# Substitutions in a nanobody against a periplasmic divalent cation tolerance protein

The starting design is a 121-residue nanobody modelled against a periplasmic divalent cation tolerance protein from Enterobacterales. All structures and outcomes here are computed, with nothing measured in a laboratory. Numbering is sequential along each chain rather than by an antibody scheme.

Target sequence: MIIILCTTPKDMSIVLNLTKTLLHHKLAACITLLQEARSFYYWGNALKEQDELQLLIKTRSSLKEAVLNTIQQLHPYKVPEFLVLPIIDGEPNYLSWMQSVLRKH

Starting nanobody: QVQLVESGGGLVQAGGSLRLSCAASGFTSGITWMHWYRQAPGKEREWVAAIIPKNGITHYADSVKGRFTISRDNAKNTVYLQMNSLKPEDTAVYYCNVKVRVNPRGVDSYWGQGTQVTVSA

Predicted complex (target, then binder):
Amino acid sequence: MIIILCTTPKDMSIVLNLTKTLLHHKLAACITLLQEARSFYYWGNALKEQDELQLLIKTRSSLKEAVLNTIQQLHPYKVPEFLVLPIIDGEPNYLSWMQSVLRKH
Amino acid sequence: QVQLVESGGGLVQAGGSLRLSCAASGFTSGITWMHWYRQAPGKEREWVAAIIPKNGITHYADSVKGRFTISRDNAKNTVYLQMNSLKPEDTAVYYCNVKVRVNPRGVDSYWGQGTQVTVSA
Repeated sequence: MIIILCTTPKDMSIVLNLTKTLLHHKLAACITLLQEARSFYYWGNALKEQDELQLLIKTRSSLKEAVLNTIQQLHPYKVPEFLVLPIIDGEPNYLSWMQSVLRKH
Repeated sequence: QVQLVESGGGLVQAGGSLRLSCAASGFTSGITWMHWYRQAPGKEREWVAAIIPKNGITHYADSVKGRFTISRDNAKNTVYLQMNSLKPEDTAVYYCNVKVRVNPRGVDSYWGQGTQVTVSA
């Protein structure tokens, strides 16, 4: 099991489209939205700041590429954040529930 | 920099139809999402529909699904909202919004001035 970190612009229509698509296709068991994020990075020689929304996409490792393909079709960024964190352990009933709702791929 | 001009609003009876247009000008090559929003008097602005110009994928708010259709003409940098089976609760100022890539990892948001739609009972 993995968590995928993915940020979006501060626009709920983009979040709703991503989350509904991933959940409908059973590519994620749960997606948690954190509404308050600010990202800092350099672009060229300029420090950029932008307000963003942070998605935590909870899914199976074998679905990683299908999730990535969906994000690339729908995400407004050319290079969206897509960081994969392993779930080392969890409560067994919650992990079993995740497996039961995810696509059998 | 992108400029947006909405048109096509007006007064219509319930059950009627209107077609809104939003023409984009300026730096339009970076447009990655196009939206329609609306704001009724005394209410917060709410999202209505979206289209991704590059692949034509559309998405709708539940309140308008089946009645409204968003479309685009990429050659004219124009997005449309076909509104059918209009109801008095659709009365609002309708705003066009676009997301424009400013770098590979970010977008800016641009708004039009809005066009009034009034649906009489």

The binder's CDR1 and CDR2 lie against two target helices and the adjoining loop, with Trp33 touching target Ile14, Asn17, Leu74 and Pro76. Binder Lys99 forms a salt bridge with target Asp11. The rest of CDR3 runs along target Pro76 to Val79 and reaches Tyr41, Trp43 and Gln50 on the strands. Each round alters the binder and is compared with the baseline, the best design up to that point.

Round 1. The binder with tyrosine in place of Arg101 should bind more avidly than the baseline, according to the prediction. This CDR3 arginine hydrogen-bonds to the backbone of target Pro76 and lies against Lys78. Tyrosine gives up that bond but packs on both Tyr77 and Lys78, and removing a positive charge beside a lysine may help. Elsewhere, binder Lys54 gains a hydrogen bond to the target Gln72 backbone, while Arg105 loses one to Gln50. Tyr101 is carried forward.

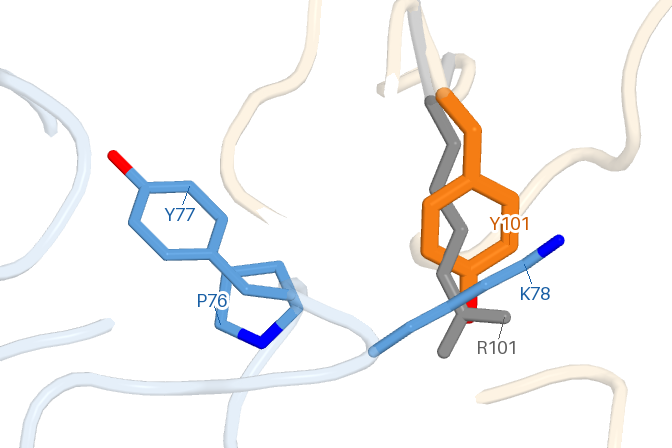
Tyrosine (orange) in place of Arg101 (gray), with target Pro76, Tyr77 and Lys78 (blue). Only one of the repeated predictions is pictured each time, with dashes for its possible hydrogen bonds; some don't hold up in repeat predictions, and the text doesn't count them.

Round 2. For glycine in place of both Asn97 and Pro104, the model expects binding to fall sharply. Asn97 only grazes target Asp11, whereas Pro104 rests on Trp43 and Val79 and pairs its backbone with Lys78 and Val79. The variant has no reliable pose. Two glycines may leave CDR3 too flexible, though neither is tested alone.

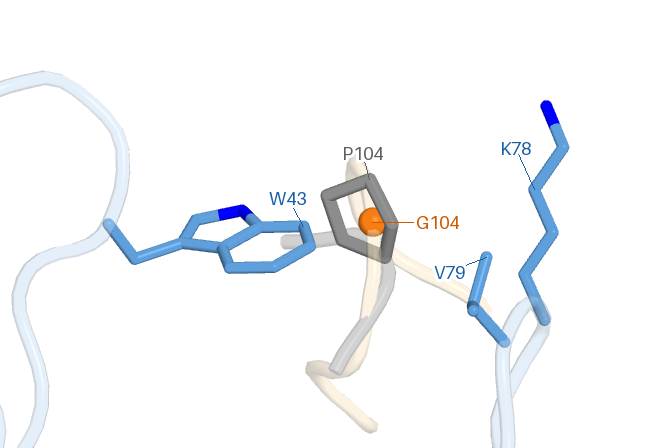
Glycine in place of Pro104, with target Trp43, Lys78 and Val79.

Round 3. Aspartate in place of Pro104 and serine in place of Gly106 make for a better predicted binder. Asp104 keeps proline's contacts and backbone pairing and adds packing on target Lys78, whose charge it plausibly complements. Ser106 brushes target Tyr41 as well as Gln50 and Tyr77, and binder Arg105 recovers its backbone hydrogen bond to Gln50. Both substitutions enter the baseline, their separate shares unknown.

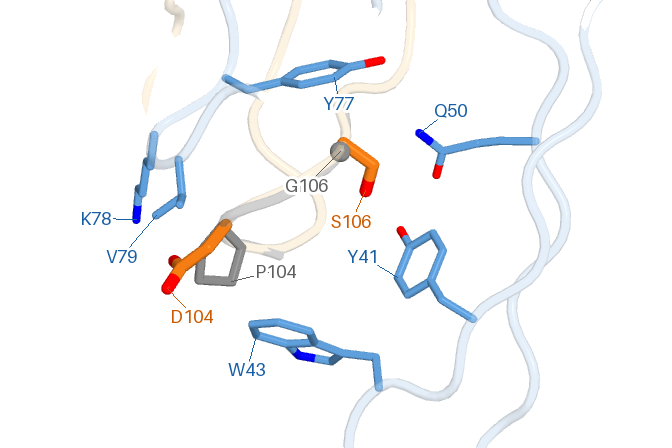
Aspartate in place of Pro104 and serine in place of Gly106, with target Tyr41, Trp43, Gln50 and Tyr77 to Val79.

Round 4. Asparagine in place of Lys54 and lysine in place of Asn103 are flagged for a possible large loss of predicted affinity. In the baseline, Lys54 in CDR2 hydrogen-bonds to the target Gln72 backbone, and Asn103 bonds to Tyr41 while packing on Trp43. The variant cannot be placed with confidence. A shorter side chain at 54 or a long, charged one at 103 could be responsible.

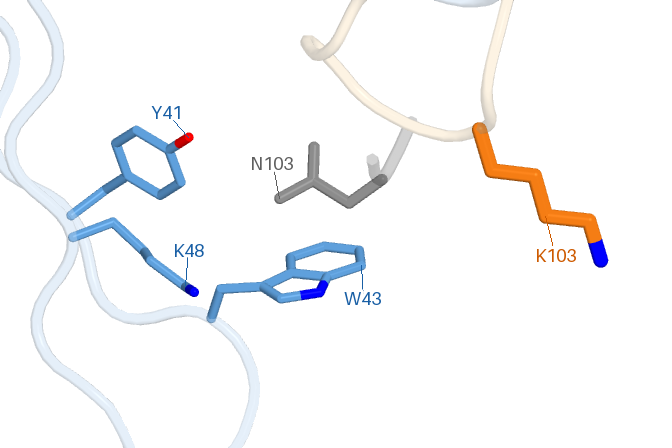
Lysine in place of Asn103, with target Tyr41, Trp43 and Lys48.

Round 5. In silico, glutamate in place of Trp33 should lower affinity greatly. Tryptophan spans target Ile14, Asn17, Leu74 and Pro76 and hydrogen-bonds to the Leu74 backbone, whereas glutamate reaches only Pro76. The likely cost is leaving a largely hydrophobic patch uncovered, with a charge beside it.

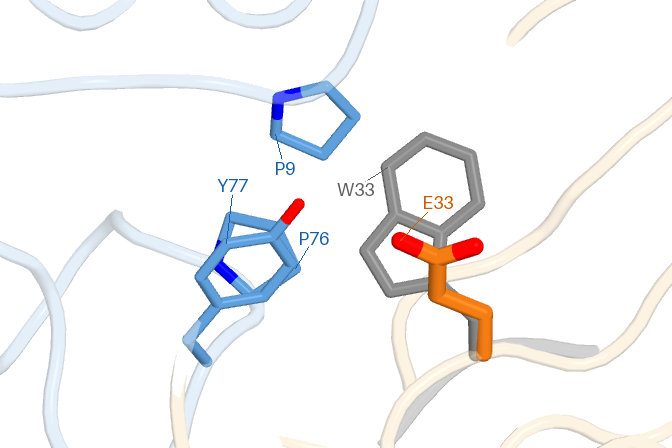
Glutamate in place of Trp33, with target Pro9, Pro76 and Tyr77 and the earlier binder overlaid on the new pose.

Round 6. The binder with leucine in place of Ser106 and isoleucine in place of Val107 is predicted to underperform the baseline by a wide margin. Leu106 packs on target Gln50, Ile107 keeps valine's contacts with Pro9, Pro76 and Tyr77, and binder Lys99 gains contact with Ile14. However, binder Tyr101 leaves target Tyr77, and Asn103 loses its bond to Tyr41. The extra bulk may displace neighbouring parts of CDR3.

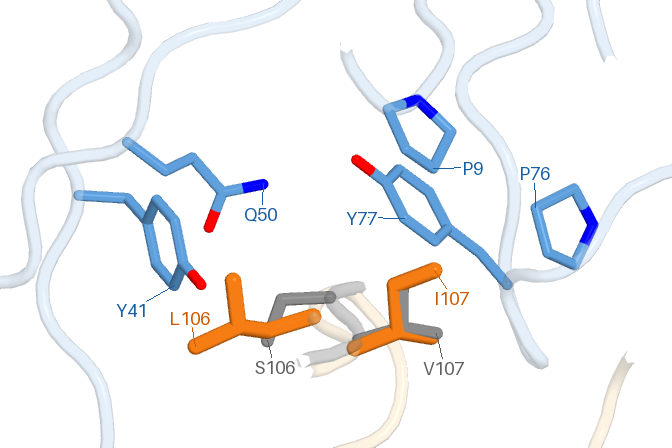
Leucine in place of Ser106 and isoleucine in place of Val107, with target Pro9, Tyr41, Gln50, Pro76 and Tyr77.

Round 7. With lysine in place of Asn97 and arginine in place of Ser106, the binder is expected to bind far less avidly than the baseline. Both original residues touch the target only lightly, Asn97 at Asp11 and Ser106 at Tyr41, Gln50 and Tyr77. No dependable pose emerges, perhaps because these sites lack room for long, charged side chains.

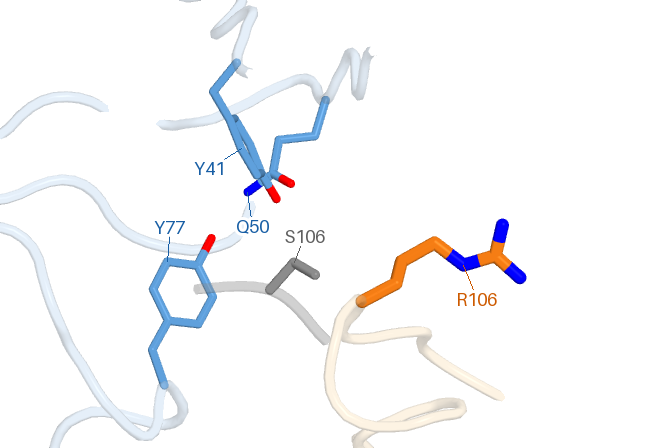
Arginine in place of Ser106, overlaid on the earlier pose with target Tyr41, Gln50 and Tyr77.

Round 8. For alanine in place of Thr32, glutamate in place of Trp33 and tyrosine in place of Lys99, the model expects binding to hold roughly steady. Ala32 stays against target Pro76 but loses threonine's hydrogen bond to its backbone, and Glu33 again touches only Pro76. Tyr99 trades the salt bridge with target Asp11 for a hydrogen bond and packs on Asp11 and Ile14, possibly covering surface that tryptophan vacates. Binder His35 loses its bond to target Ser13, and Tyr101 its contact with Tyr77. The baseline is kept.

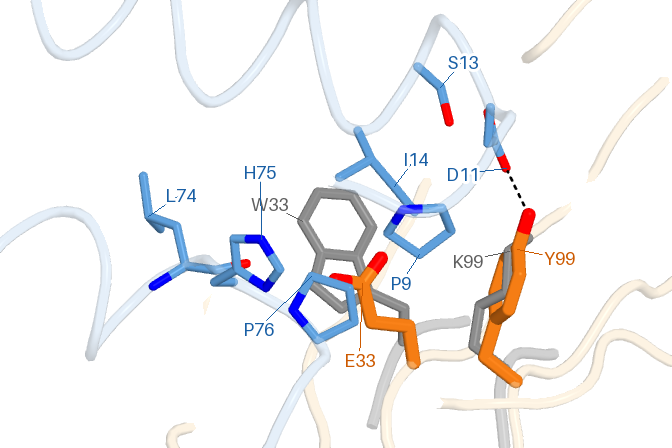
Glutamate in place of Trp33 and tyrosine in place of Lys99, with target Asp11, Ser13, Ile14 and Leu74 to Pro76.

Round 9. Glycine in place of Ser29, glutamate in place of Trp33 and tyrosine in place of Lys99 make for an essentially unchanged predicted binder. Position 29 in CDR1 has no lasting target contact in either form. Glu33 and Tyr99 sit as in round 8, and binder His35 again loses its bond to target Ser13. The baseline stands.

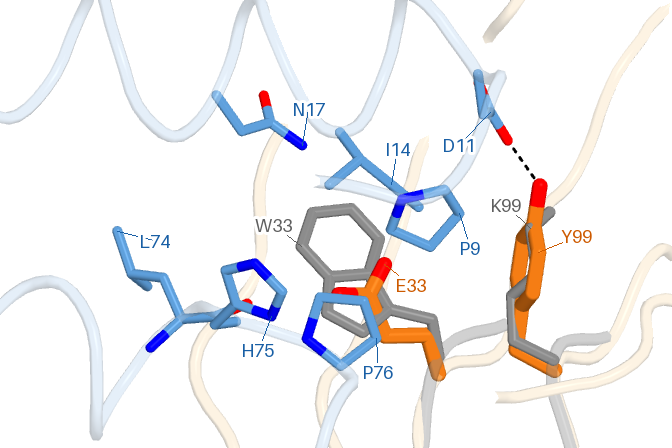
Glutamate in place of Trp33 and tyrosine in place of Lys99, with target Asp11, Ile14, Asn17 and Leu74 to Pro76.

Round 10. Asparagine in place of His35 and phenylalanine in place of Asn103 raise a flag for a possible steep drop in predicted affinity. The original residues hydrogen-bond to target Ser13 and Tyr41, respectively, and the variant yields no trustworthy pose. Phenylalanine cannot supply the Tyr41 bond and may crowd Trp43, but its effect is not separated from that of Asn35.

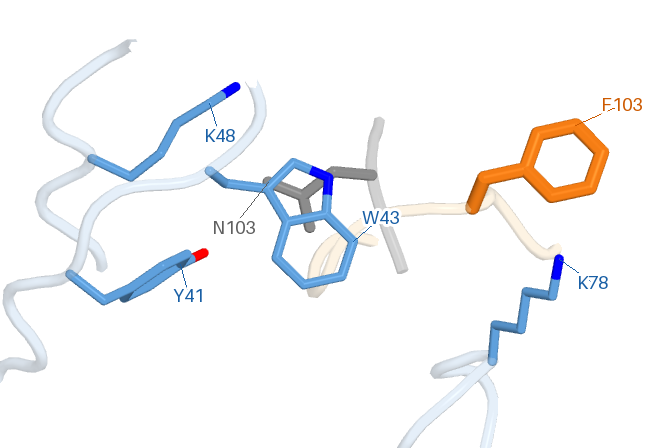
Phenylalanine in place of Asn103, with target Tyr41, Trp43, Lys48 and Lys78.

Round 11. In silico, glycine in place of Ser106 and tyrosine in place of Val107 should weaken binding substantially. Valine fits among target Pro9, Pro76 and Tyr77, and the variant's placement is uncertain. Because the starting design accommodates Gly106, an oversized ring at 107 is the likelier cause.

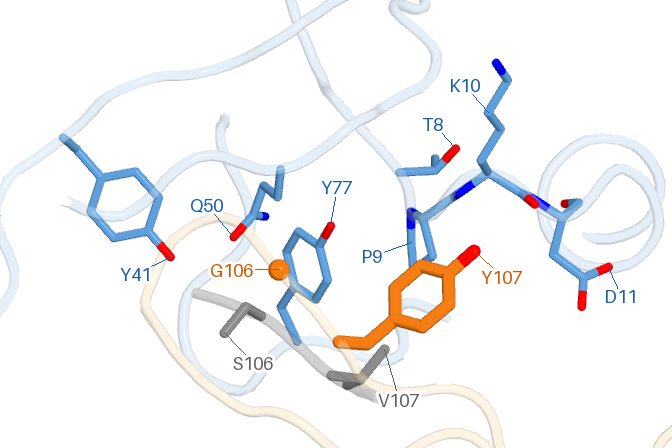
Glycine in place of Ser106 and tyrosine in place of Val107, overlaid on the earlier pose with target Pro9, Tyr41, Gln50 and Tyr77.

Round 12. The binder with valine in place of Thr32, threonine in place of His59 and glutamine in place of Tyr101 is predicted to underperform the baseline. Thr59 in CDR2 keeps histidine's contact with target Asn17 and adds a hydrogen bond to it. Val32 loses the bond to the Pro76 backbone, and Gln101 only skims Lys78 where tyrosine covers Tyr77 and Lys78. These losses appear to outweigh the gain.

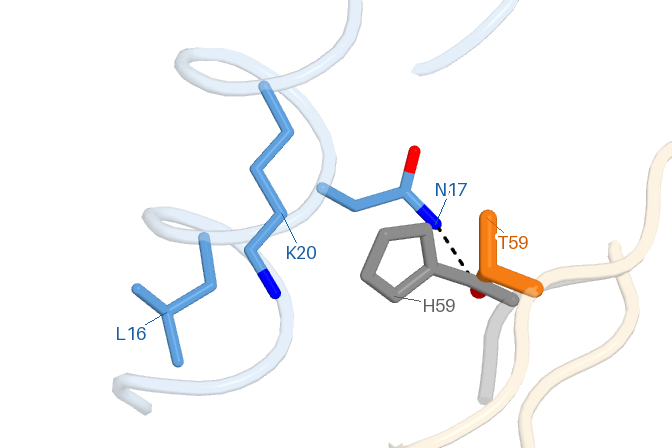
Threonine in place of His59, with target Leu16, Asn17 and Lys20.

Round 13. With glutamate in place of Trp33 and tyrosine in place of Lys99, the binder is expected to bind about as avidly as the baseline. Glu33 touches only target Pro76, while Tyr99 engages Asp11 and Ile14. Binder Lys54 gains contact with target Gln73, His35 loses its Ser13 bond and Tyr101 leaves Tyr77. Comparison with round 5 shows that Tyr99 offsets the large predicted cost of Glu33, plausibly by taking over at Ile14. The baseline is unchanged.

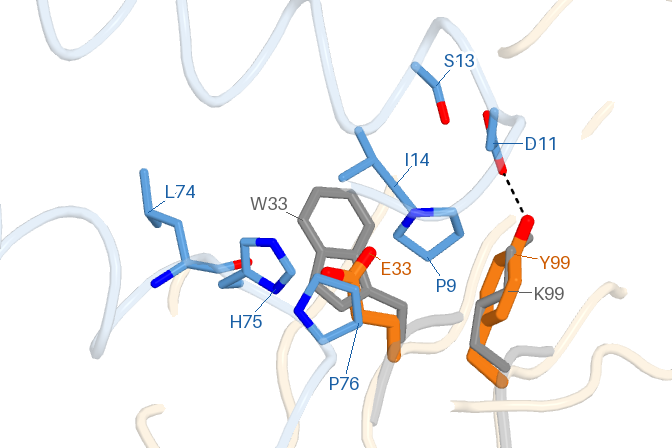
Glutamate in place of Trp33 and tyrosine in place of Lys99, with target Pro9, Asp11, Ser13, Ile14 and Pro76.

Round 14. For glutamate in place of Trp33, valine in place of Pro53 and tyrosine in place of Lys99, the model expects binding to rise. Glu33, Tyr99 and binder Lys54 make the contacts seen in round 13, from which this variant differs only by Val53. Neither proline nor valine touches the target consistently there, so its contacts do not explain the gain; a change in CDR2 shape is one possibility. All three substitutions are carried forward.

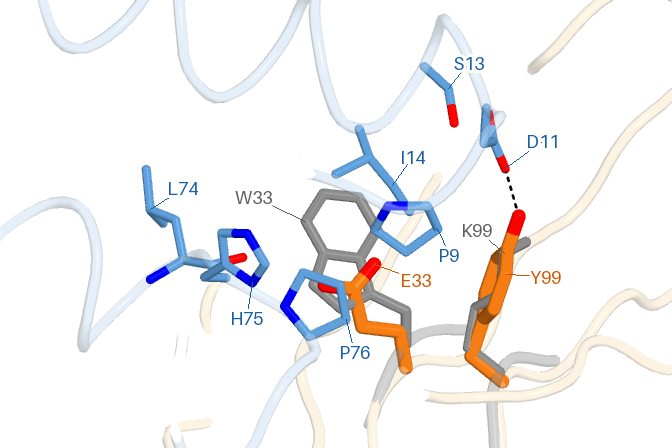
Glutamate in place of Trp33 and tyrosine in place of Lys99, with target Asp11, Ile14 and Leu74 to Pro76.

Round 15. Serine in place of Ile57 and aspartate in place of Tyr99 make for a much worse predicted binder. Ile57 in CDR2 packs on target Leu74, and Tyr99 on Asp11 and Ile14. The variant has no well-defined pose. Both substitutions remove hydrophobic surface, and Asp99 would probably be repelled by target Asp11.

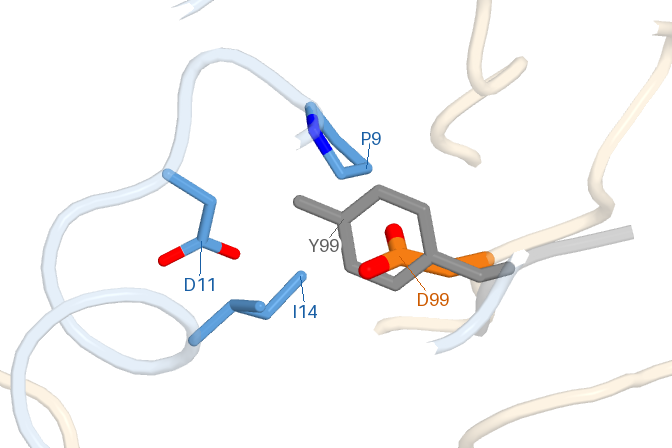
Aspartate in place of Tyr99, overlaid on the earlier pose with target Pro9, Asp11 and Ile14.

Round 16. Glutamine in place of Glu33 is flagged as probably neutral for predicted affinity. It keeps the contact with target Pro76 and adds a hydrogen bond to the Leu74 backbone, with no evident benefit. The negative charge at 33 therefore seems dispensable, though Glu33 stays in the baseline.

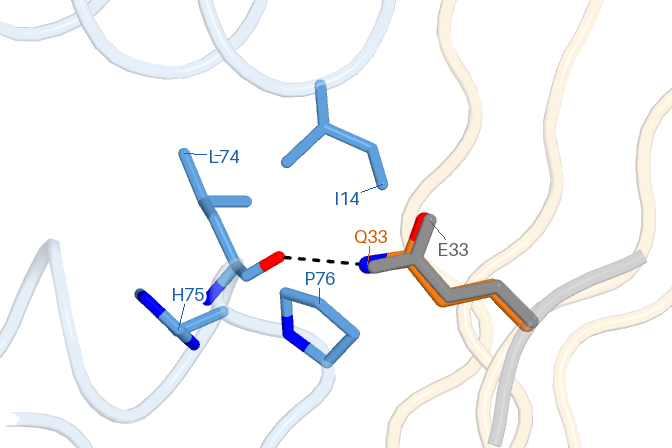
Glutamine in place of Glu33, with target Ile14, Leu74, His75 and Pro76.

Round 17. In silico, histidine in place of Thr32 should reduce affinity markedly. Histidine still touches target Pro76 but loses the hydrogen bond to its backbone. Binder Glu33 leaves Pro76 and framework Trp47 leaves target Asn17, while binder Asp62 gains a salt bridge with target Lys20. Ala32 lacks the same hydrogen bond without apparent cost in round 8, so the ring's bulk more likely shifts the binder.

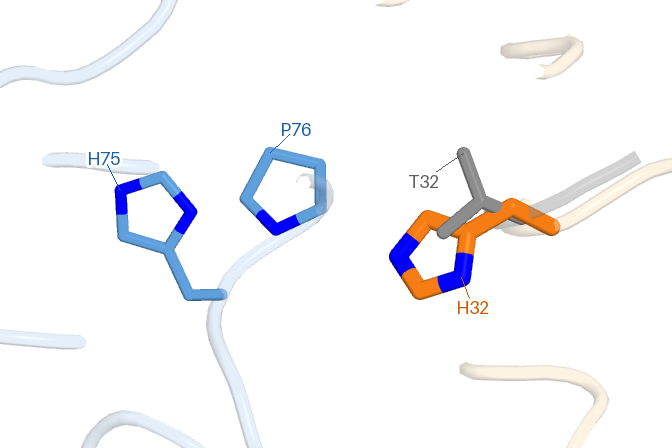
Histidine in place of Thr32, with target His75 and Pro76.

Round 18. The binder with serine in place of His35, alanine in place of Ile57 and glutamate in place of Asp104 is predicted to fall far short of the baseline. Glu104 preserves aspartate's contacts. Ser35 loses histidine's light contacts with target Asp11, Ser13 and Ile14, and Ala57 scarcely reaches Leu74. Binder Tyr99 gains target Pro9, but Glu33 leaves Pro76, Trp47 leaves Asn17 and Arg105 loses its Gln50 bond. The two shortened side chains are plausible causes, although neither is isolated.

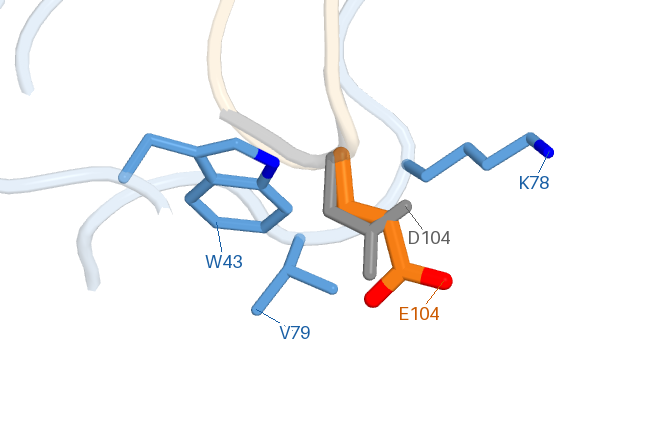
Glutamate in place of Asp104, with target Trp43, Lys78 and Val79.

Round 19. With tyrosine in place of Asn103 and threonine in place of Asp104, the binder is expected to bind much less avidly than the baseline. The original pair holds CDR3 against target Tyr41, Trp43, Lys78 and Val79, and the variant finds no reliable pose. A bulky ring at 103 or a branched side chain at 104 may disturb that fit.

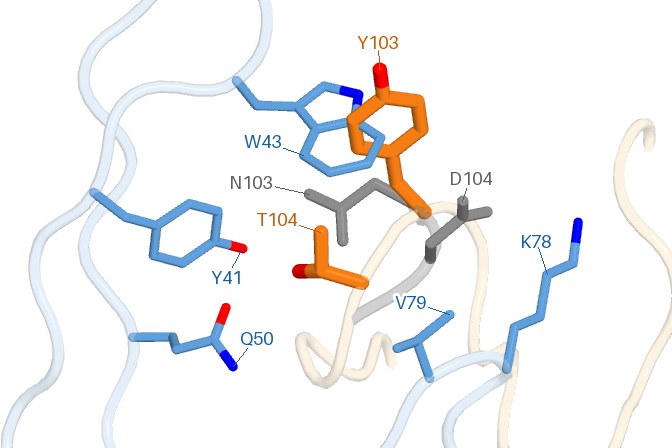
Tyrosine in place of Asn103 and threonine in place of Asp104, overlaid on the earlier pose with target Tyr41, Trp43, Lys78 and Val79.

The best design overall is that of round 14, carrying Glu33, Val53, Tyr99, Tyr101, Asp104 and Ser106. It has a confidently modelled interface and is predicted to bind far better than the starting design.

Final nanobody: QVQLVESGGGLVQAGGSLRLSCAASGFTSGITEMHWYRQAPGKEREWVAAIIVKNGITHYADSVKGRFTISRDNAKNTVYLQMNSLKPEDTAVYYCNVYVYVNDRSVDSYWGQGTQVTVSA

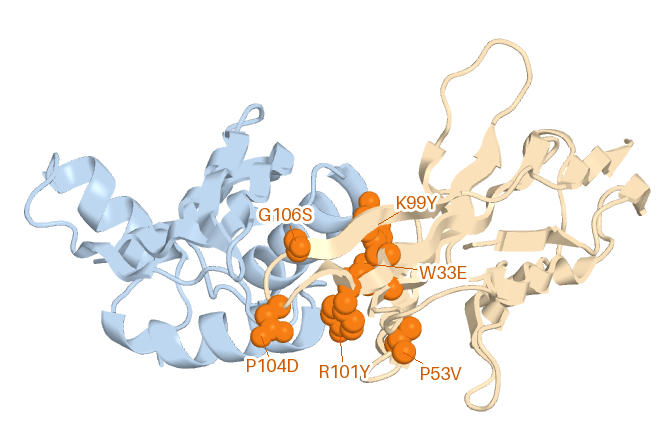
The final complex, with the target pale blue, the binder pale orange and side chains that differ from the start as orange spheres.

Against this target, the predictions favor a CDR3 fitted closely to the Pro76 to Val79 loop and the nearby strands. In the binder, that means tyrosine at 101 against target Lys78, a compact polar residue at 103 bonding to Tyr41, and aspartate at 104 pairing its backbone with Lys78 and Val79. It also means a small residue at 106 and valine at 107 beside target Pro9 and Tyr77.

On the helical side, the predictions favor an aromatic residue covering target Ile14, either binder Trp33 or Tyr99, the latter also bonding to Asp11. Binder Ile52 and Ile57 supply hydrophobic contact with target Leu74, Lys54 and Asn55 bond to the backbone of Gln72 and Gln73, and framework Tyr37 and Trp47 meet Asp11, Ser13 and Asn17. A small residue suits binder position 32, and valine is favored at 53 alongside Glu33 and Tyr99.

The predictions disfavor a ring at 32 and removing Trp33 without compensation. On the weaker evidence of combined substitutions, they also disfavor bulk at 103, 106 or 107, glycine at 104, smaller side chains at 35 or 57, and a negative charge facing target Asp11.